An aspartate on a strand of the target faces a tyrosine and two arginines from the binder in the starting model. The target is a polymerase beta nucleotidyltransferase domain-containing protein from Candidatus Yanofskybacteria, and the binder is a nanobody, numbered sequentially along its chain. All structures here are computed, and every effect on binding is a judgement drawn from a prediction model's rating of the interface, with nothing measured.

Target sequence: MVEQDIQKITDTIIEKFKPERIMLFGSRAWGSPNKDSDIDLFIVKDDRKKNTREMAIDLERILSDRDIPLDILVYKPEQITKRLAVNDQFIAKIWRDGKILYERQ

Starting nanobody: DVQLQASGGGSVQAGGSLRLSCVASQNISNIGLMGWYRQVPGSQRERVALISIDDTQYAGSVEGRFTISRDNAKNSIYLQMNNLKPEDSAVYYCRAYHDNEYWGQGTQVTVSS

Computed backbone of the complex, before any changes:
């Protein structure tokens, strides 16, 4: 089932990437998905050494063997703060309406 | 409701260039994220490039060769595709995120060796 696949992907990201937060967005969070809809993940990681491009490459390698359409965005916390401050409507909608799959305590 | 119309595909020789256009039916300054995706029949759809208000992201396979841009006055985003390779052959789709996800109809890109 798609829910089991999302949980497996989330667990893998937590273990190997160690993010601060994983959120689901897009049609699976606030729309009407079908079985072929992308799984849209928004990942927050405060990494002091890697930029977002390097982090995205790491995630592609970690998740390379799956059959499900997956779209992953990765941001640092300060990028999110900056985008909310300039009223980025996409980031605002995710932050407001996205589904939290994982958040580090 | 957002309608997206993609265009600019075609056939080119390897090493050539194409520019794709995607026109939105409404003011795209209210659309926080738009992007380009591509698909070869029988394969998963692949993200190529994304653009938000102040950031762009690219697939590793196209970085340095492709450039996404946004023109709010024309309600359009573009994908400038340089140094094209046969592996870039696909149907290219534009996508918008606002209150829902919206997809344009595809435009075919064919790169011959």
């Amino acid at each position: 089932m798609v829910e089991q696949d999302i949980q497996k992907i989330t667990d893998t990201i937590i273990e190997k990437f160690k993010p601060e937060r994983i959120m689901l967005f897009g049609s699976r969070a606030w729309g009407s998905p079908n079985k072929d809809s992308d799984i849209d993940l928004f990942i927050v990681k405060d990494d002091r050494k890697k930029n977002t491009r390097e982090m995205a490459i790491d995630l592609e390698r970690i998740l390379s063997d799956r059959d499900i359409p997956l779209d992953i965005l990765v941001y640092k916390p300060e990028q999110i703060t900056k985008r909310l401050a300039v009223n980025d409507q996409f980031i605002a909608k995710i932050w407001r309406d996205g589904k939290i799959l994982y958040e580090r305590q | 409701d957002v309608q997206l119309q993609a265009s600019g595909g075609g056939s080119v020789q390897a090493g050539g260039s194409l520019r794709l256009s995607c026109v939105a039916s409404q003011n795209i300054s209210n659309i926080g994220l738009m992007g380009w995706y591509r698909q070869v029949p029988g394969s998963q759809r692949e993200r190529v490039a994304l653009i938000s208000i102040d950031d762009t992201q690219y697939a590793g396979s196209v970085e340095g060769r492709f450039t996404i841009s946004r023109d709010n006055a024309k309600n359009s985003i573009y994908l400038q595709m340089n140094n094209l390779k046969p592996e870039d052959s696909a149907v290219y789709y534009c996508r918008a995120y606002h209150d829902n996800e919206y997809w344009g109809q595809g435009t075919q890109v064919t790169v011959s060796s």

That aspartate is D71. It hydrogen bonds to the binder's framework Y37 and forms salt bridges with framework R47 and CDR3 R95, which also reaches target D38 and D40. Binder L33 and Y97 lie against target F90. Each trial modifies the reference, meaning the best design so far, and is compared with it.

Trial 1, L50F+D99T, ranks worse than the start. In the reference, CDR2 L50 grazes target L73, and CDR3 D99 grazes target W30 and K93. The variant cannot be placed reliably on the target, and such faint contacts do not explain why.

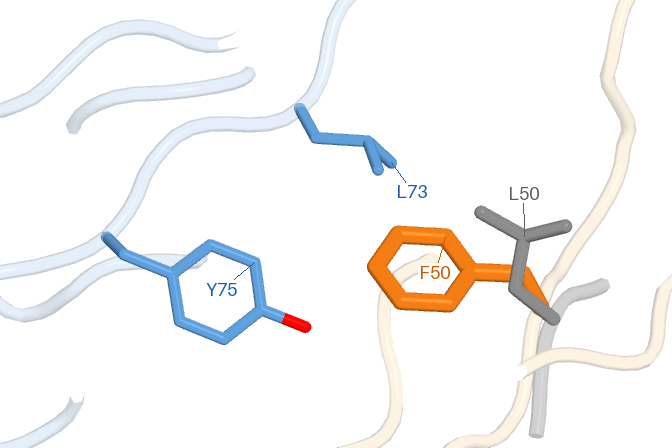
L50F near target L73 and Y75, with the old side chain gray, the new one orange and target residues blue, as in all close-ups. Throughout, dashed lines are the polar contacts of just the one model drawn; a bond that most other predictions lack is treated as absent in the text.

In trial 2, R95L+N100F is inferior by the score. Binder R95 bridges target D38, D40 and D71, whereas its CDR3 companion N100 only brushes target W30 and G31. No dependable model of the complex emerges. Leucine cannot balance three carboxylates, so the lost charge is the likely cause, although the two replacements are not separated.

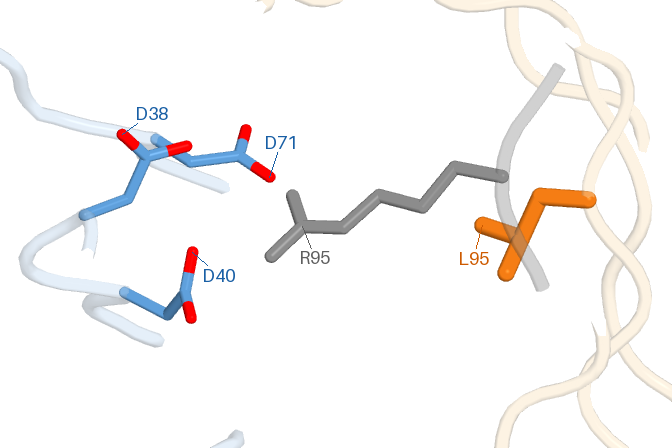
R95L with target D38, D40 and D71.

Trial 3 makes Y97F+H98A in CDR3, ranks better and becomes the reference. Binder Y97 lay against target F25, G26 and F90 and hydrogen bonded to D40. Without the hydroxyl, F97 keeps only F90. Binder position 98 trades a light touch on target K93 for light touches on Q89 and F90. The binder shifts, its L33 gaining target L73 and its R95 losing D38. The new seating may suit the hydrophobic surface, but neither replacement can be credited alone.

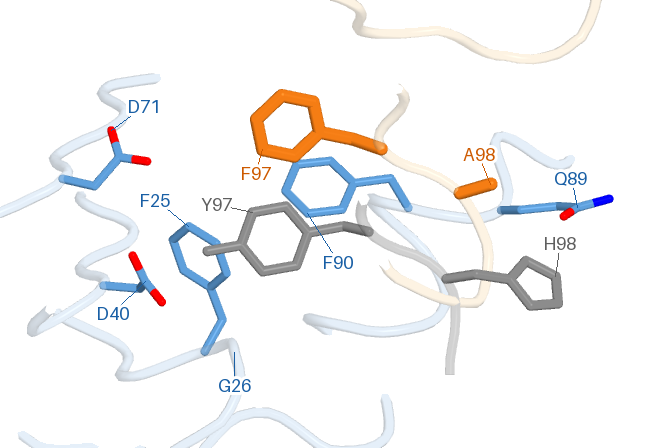
Y97F+H98A with target F25, G26, D40, D71, Q89 and F90.

With G32D+A98G, trial 4 ranks far worse. CDR1 G32 skims target R83 and D88, and binder A98 skims Q89 and F90. The variant's position is left uncertain. A new carboxylate might be repelled by D88, and a glycine might loosen CDR3.

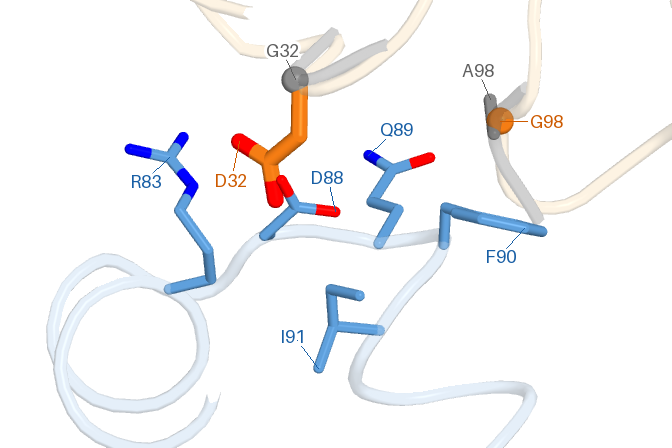
G32D+A98G laid onto the earlier pose, with target R83, D88, Q89, F90 and I91.

T56S+A98V, in trial 5, is inferior by the score. CDR2 position 56 goes from no stable contact to grazing target R53, against which binder E63 now also rests. V98 leaves target Q89 and F90 and just reaches K93. Perhaps a branched side chain fits poorly where alanine sat.

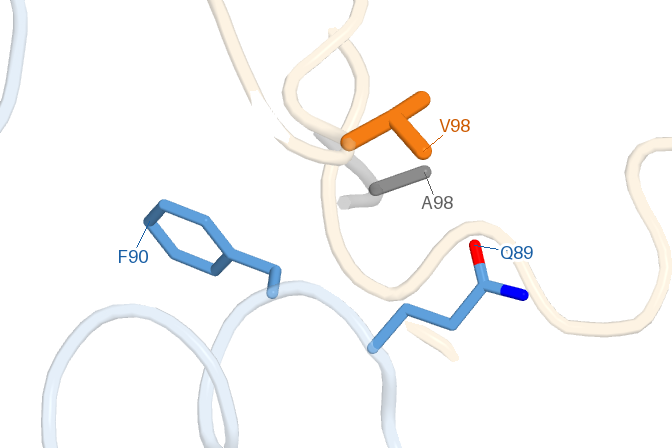
A98V with target Q89 and F90.

Trial 6 is the single replacement G32W, which is superior by the score and is carried forward. Where glycine only skimmed target R83 and D88, tryptophan lies against Y75, R83 and I91. Binder L33 next door moves from target F90 to Y75. The large ring probably helps by covering an aromatic, an aliphatic side chain and the long stem of an arginine at once.

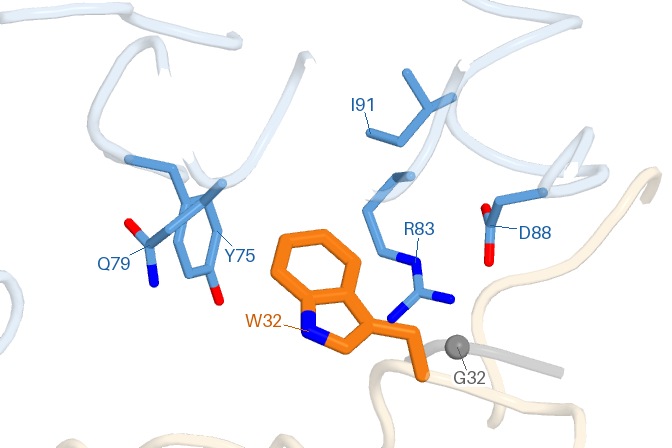
G32W with target Y75, Q79, R83, D88 and I91.

In trial 7, N30S+A98P ranks worse. CDR1 position 30 loses its faint contact with target D88, while P98 settles against target F25, W30, F90 and K93. The binder shifts, however, and its W32 abandons Y75, R83 and I91 for D88 and Q89. The proline's new contacts appear not to repay that loss.

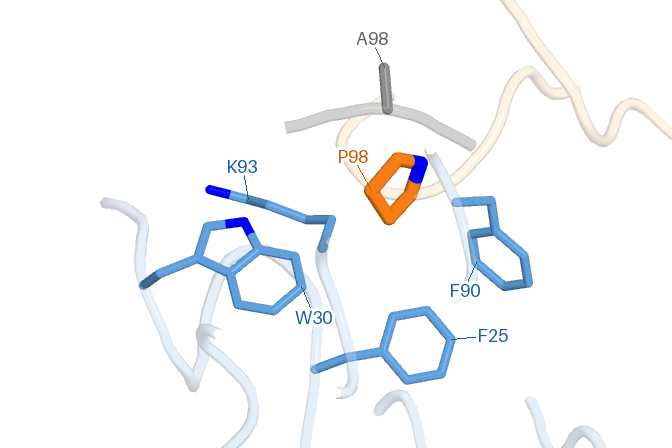
A98P with target F25, W30, F90 and K93, the old binder laid onto the new pose.

Q57E+N100D leaves the ranking about level in trial 8, so the reference stands. CDR2 Q57 brushes target T52, R53, A56, V74 and Y75, and E57 brushes only R53 and A56, forming no salt bridge. Binder position 100 has no lasting contact either way, and binder L33 loses target Y75.

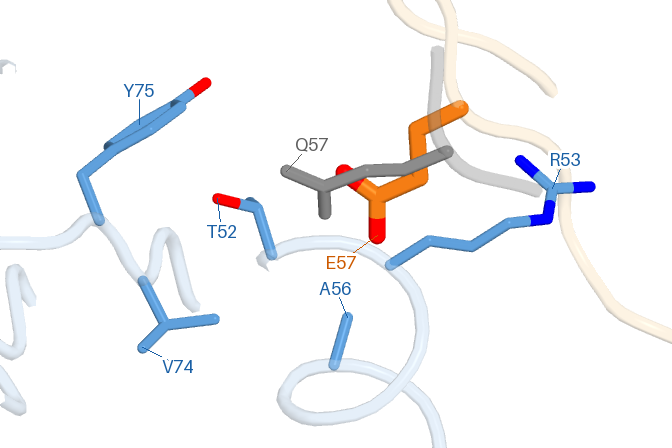
Q57E with target T52, R53, A56, V74 and Y75.

Trial 9, Q57E+E101T, ranks better, and both replacements enter the reference. Binder E57 still only skims target T52, R53 and A56. In CDR3, E101 held a negative charge close to target D40, whereas neutral T101 rests on F25. Binder R95 regains a salt bridge to D40, and target Q89 gains a backbone hydrogen bond with binder N30 and contact with A98. Relief of repulsion is the likely explanation, since Q57E brought no gain in trial 8, though E101T is not tested alone.

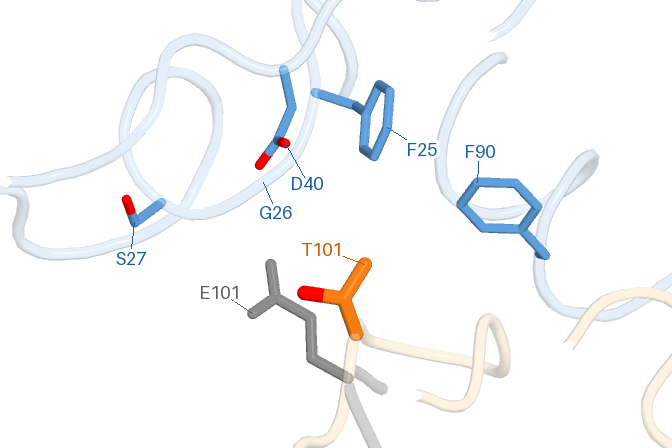
E101T with target F25, G26, S27, D40 and F90.

W32P+A98L makes trial 10 far inferior by the score. Binder P32 contacts target D88 and F90 in place of the tryptophan's Y75, R83 and I91. L98 stays against target Q89, but the backbone hydrogen bonds from binder N30 and D99 to that residue disappear. Losing the ring probably matters, and either replacement could disturb the loops around Q89.

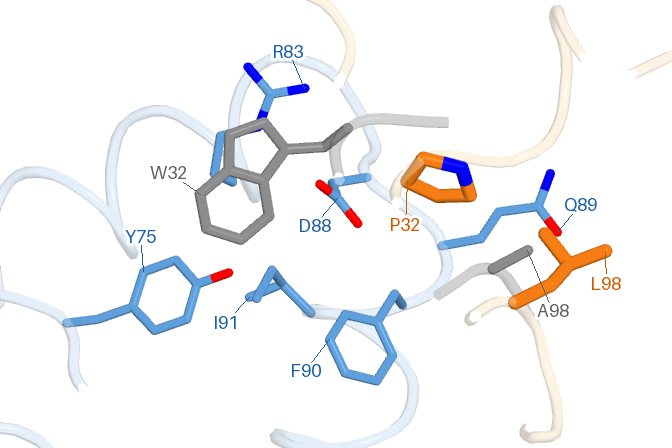
W32P+A98L with target Y75, R83, D88, Q89, F90 and I91.

Trial 11, I31V+D54G, also ranks far worse. CDR1 I31 only grazes target Q89, and CDR2 D54 has no persistent partner in the reference, yet the variant has no trustworthy placement. The contacts do not account for this, and an effect on loop shape is only a guess.

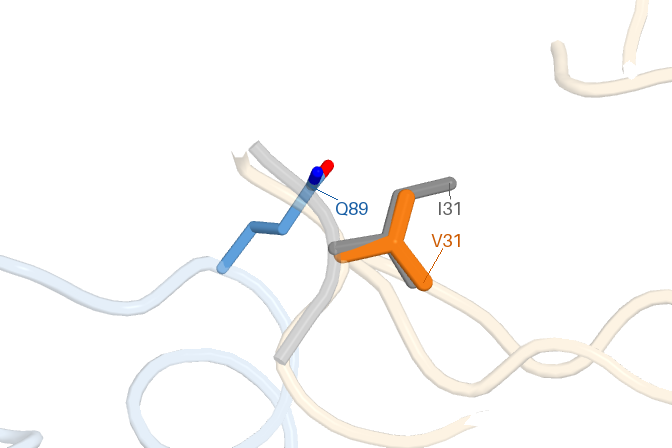
I31V laid onto the earlier pose, with target Q89.

N100D alone, in trial 12, scores about the same and is not adopted. Binder N100 now hydrogen bonds to target W30, and D100 does too. The two side chains are similar in shape, and both carry an oxygen able to accept a hydrogen bond.

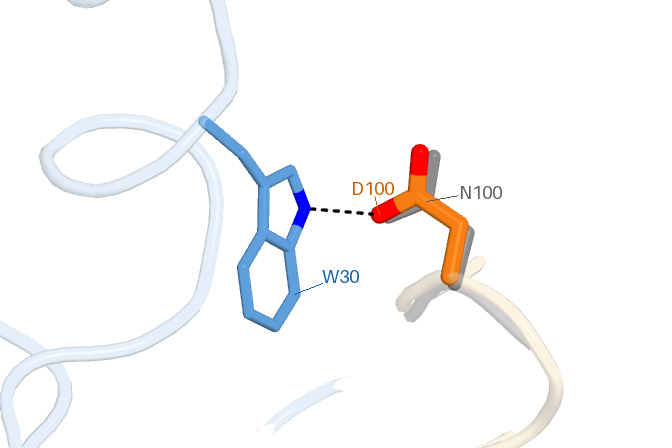
N100D with target W30.

In trial 13, I31Q ranks far worse. Isoleucine brushed target Q89, while glutamine hydrogen bonds to the backbone of target V86. Meanwhile binder N30 loses its bond to Q89, and binder W32 loses Y75 and R83. The isoleucine therefore seems to hold CDR1 in a useful shape, a role that its own slight contact does not reveal.

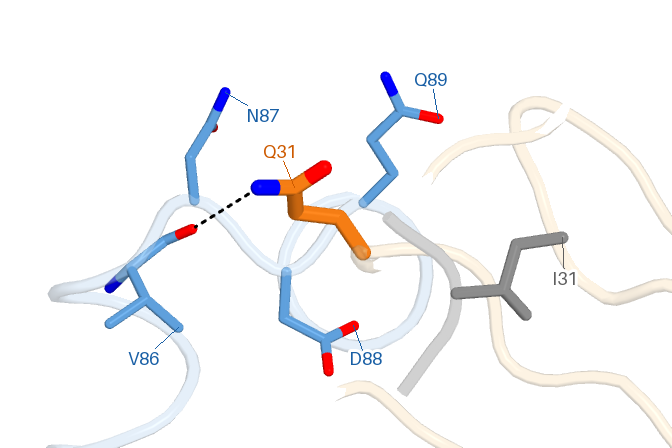
I31Q with target V86, N87, D88 and Q89.

Trial 14 applies L50F+D99T to the current reference and is far inferior by the score. Here binder L50 skims target L73 and Y75, and binder D99 has a backbone hydrogen bond to Q89. As in trial 1, the complex cannot be modelled with confidence. Phenylalanine may crowd the interface or threonine may bend CDR3, and the pair does not tell us which.

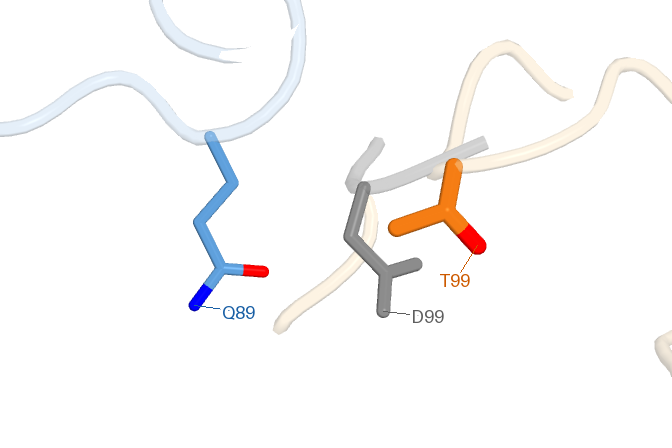
D99T with target Q89.

T56S, in trial 15, ranks roughly even, and the reference is kept. Neither threonine nor serine holds a contact with the target, although binder L33 swaps target L73 for F90. This tolerance suggests that A98V was the costly half of trial 5.

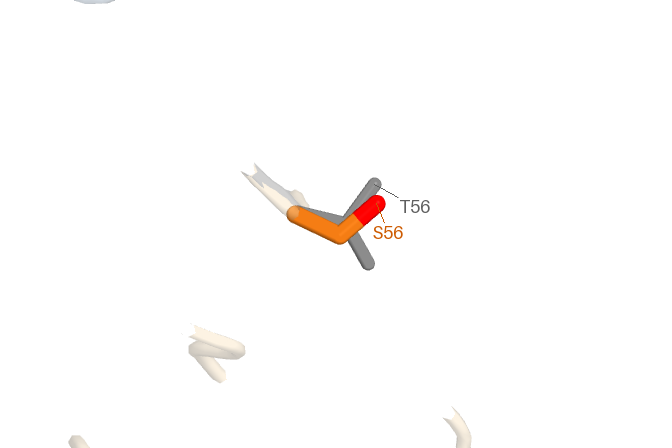
T56S, with no target residue close enough to be drawn.

Trial 16, W32D+E57H, ranks far worse. Binder W32 covers target Y75, R83 and I91, while binder E57 is only lightly engaged with T52, R53 and A56. The variant finds no reliable position. A small charged side chain is a poor substitute on that largely nonpolar patch, which makes W32D the likelier cause.

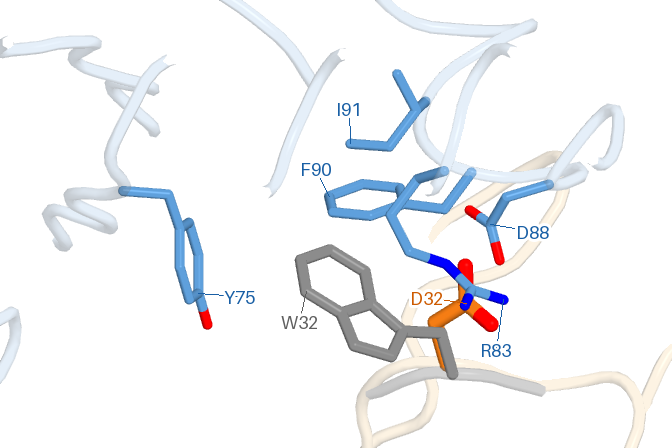
W32D laid onto the earlier pose, with target Y75, R83, D88, F90 and I91.

The best design overall is that of trial 9, carrying G32W+Q57E+Y97F+H98A+E101T. It ranks far better than the start, and its interface is predicted with confidence.

Final nanobody: DVQLQASGGGSVQAGGSLRLSCVASQNISNIWLMGWYRQVPGSQRERVALISIDDTEYAGSVEGRFTISRDNAKNSIYLQMNNLKPEDSAVYYCRAFADNTYWGQGTQVTVSS

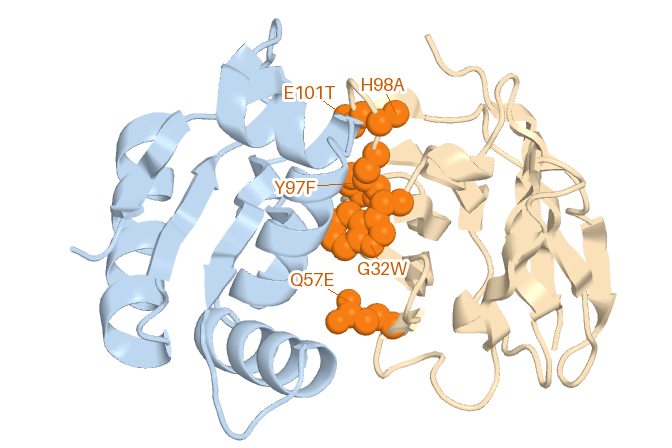
The final complex, with the target pale blue, the binder pale orange and side chains that differ from the start as orange spheres.

For this target, the predictions favor positive charge facing D40 and D71, supplied by binder R95 and R47, with Y37 adding a hydrogen bond to D71. Framework E63, which pairs with target R53, is retained throughout but never tested. They also favor a large aromatic at binder position 32 over target Y75, R83 and I91, the one gain traced to a single replacement. Around target F25, L73 and F90, the preferred design uses uncharged side chains: L33, F97 and T101.

Target Q89 is held by backbone hydrogen bonds with binder N30 and D99, and the models favor keeping I31 and a small A98 beside them. Binder position 56 accepts threonine or serine, and position 100 asparagine or aspartate. The choices to avoid, by these predictions, are an acid near target D40 and glutamine at binder position 31. With less certainty, because they come in pairs, the same applies to losing R95, putting aspartate or proline at 32, replacing A98 with glycine, valine, proline or leucine, and making L50F+D99T or I31V+D54G.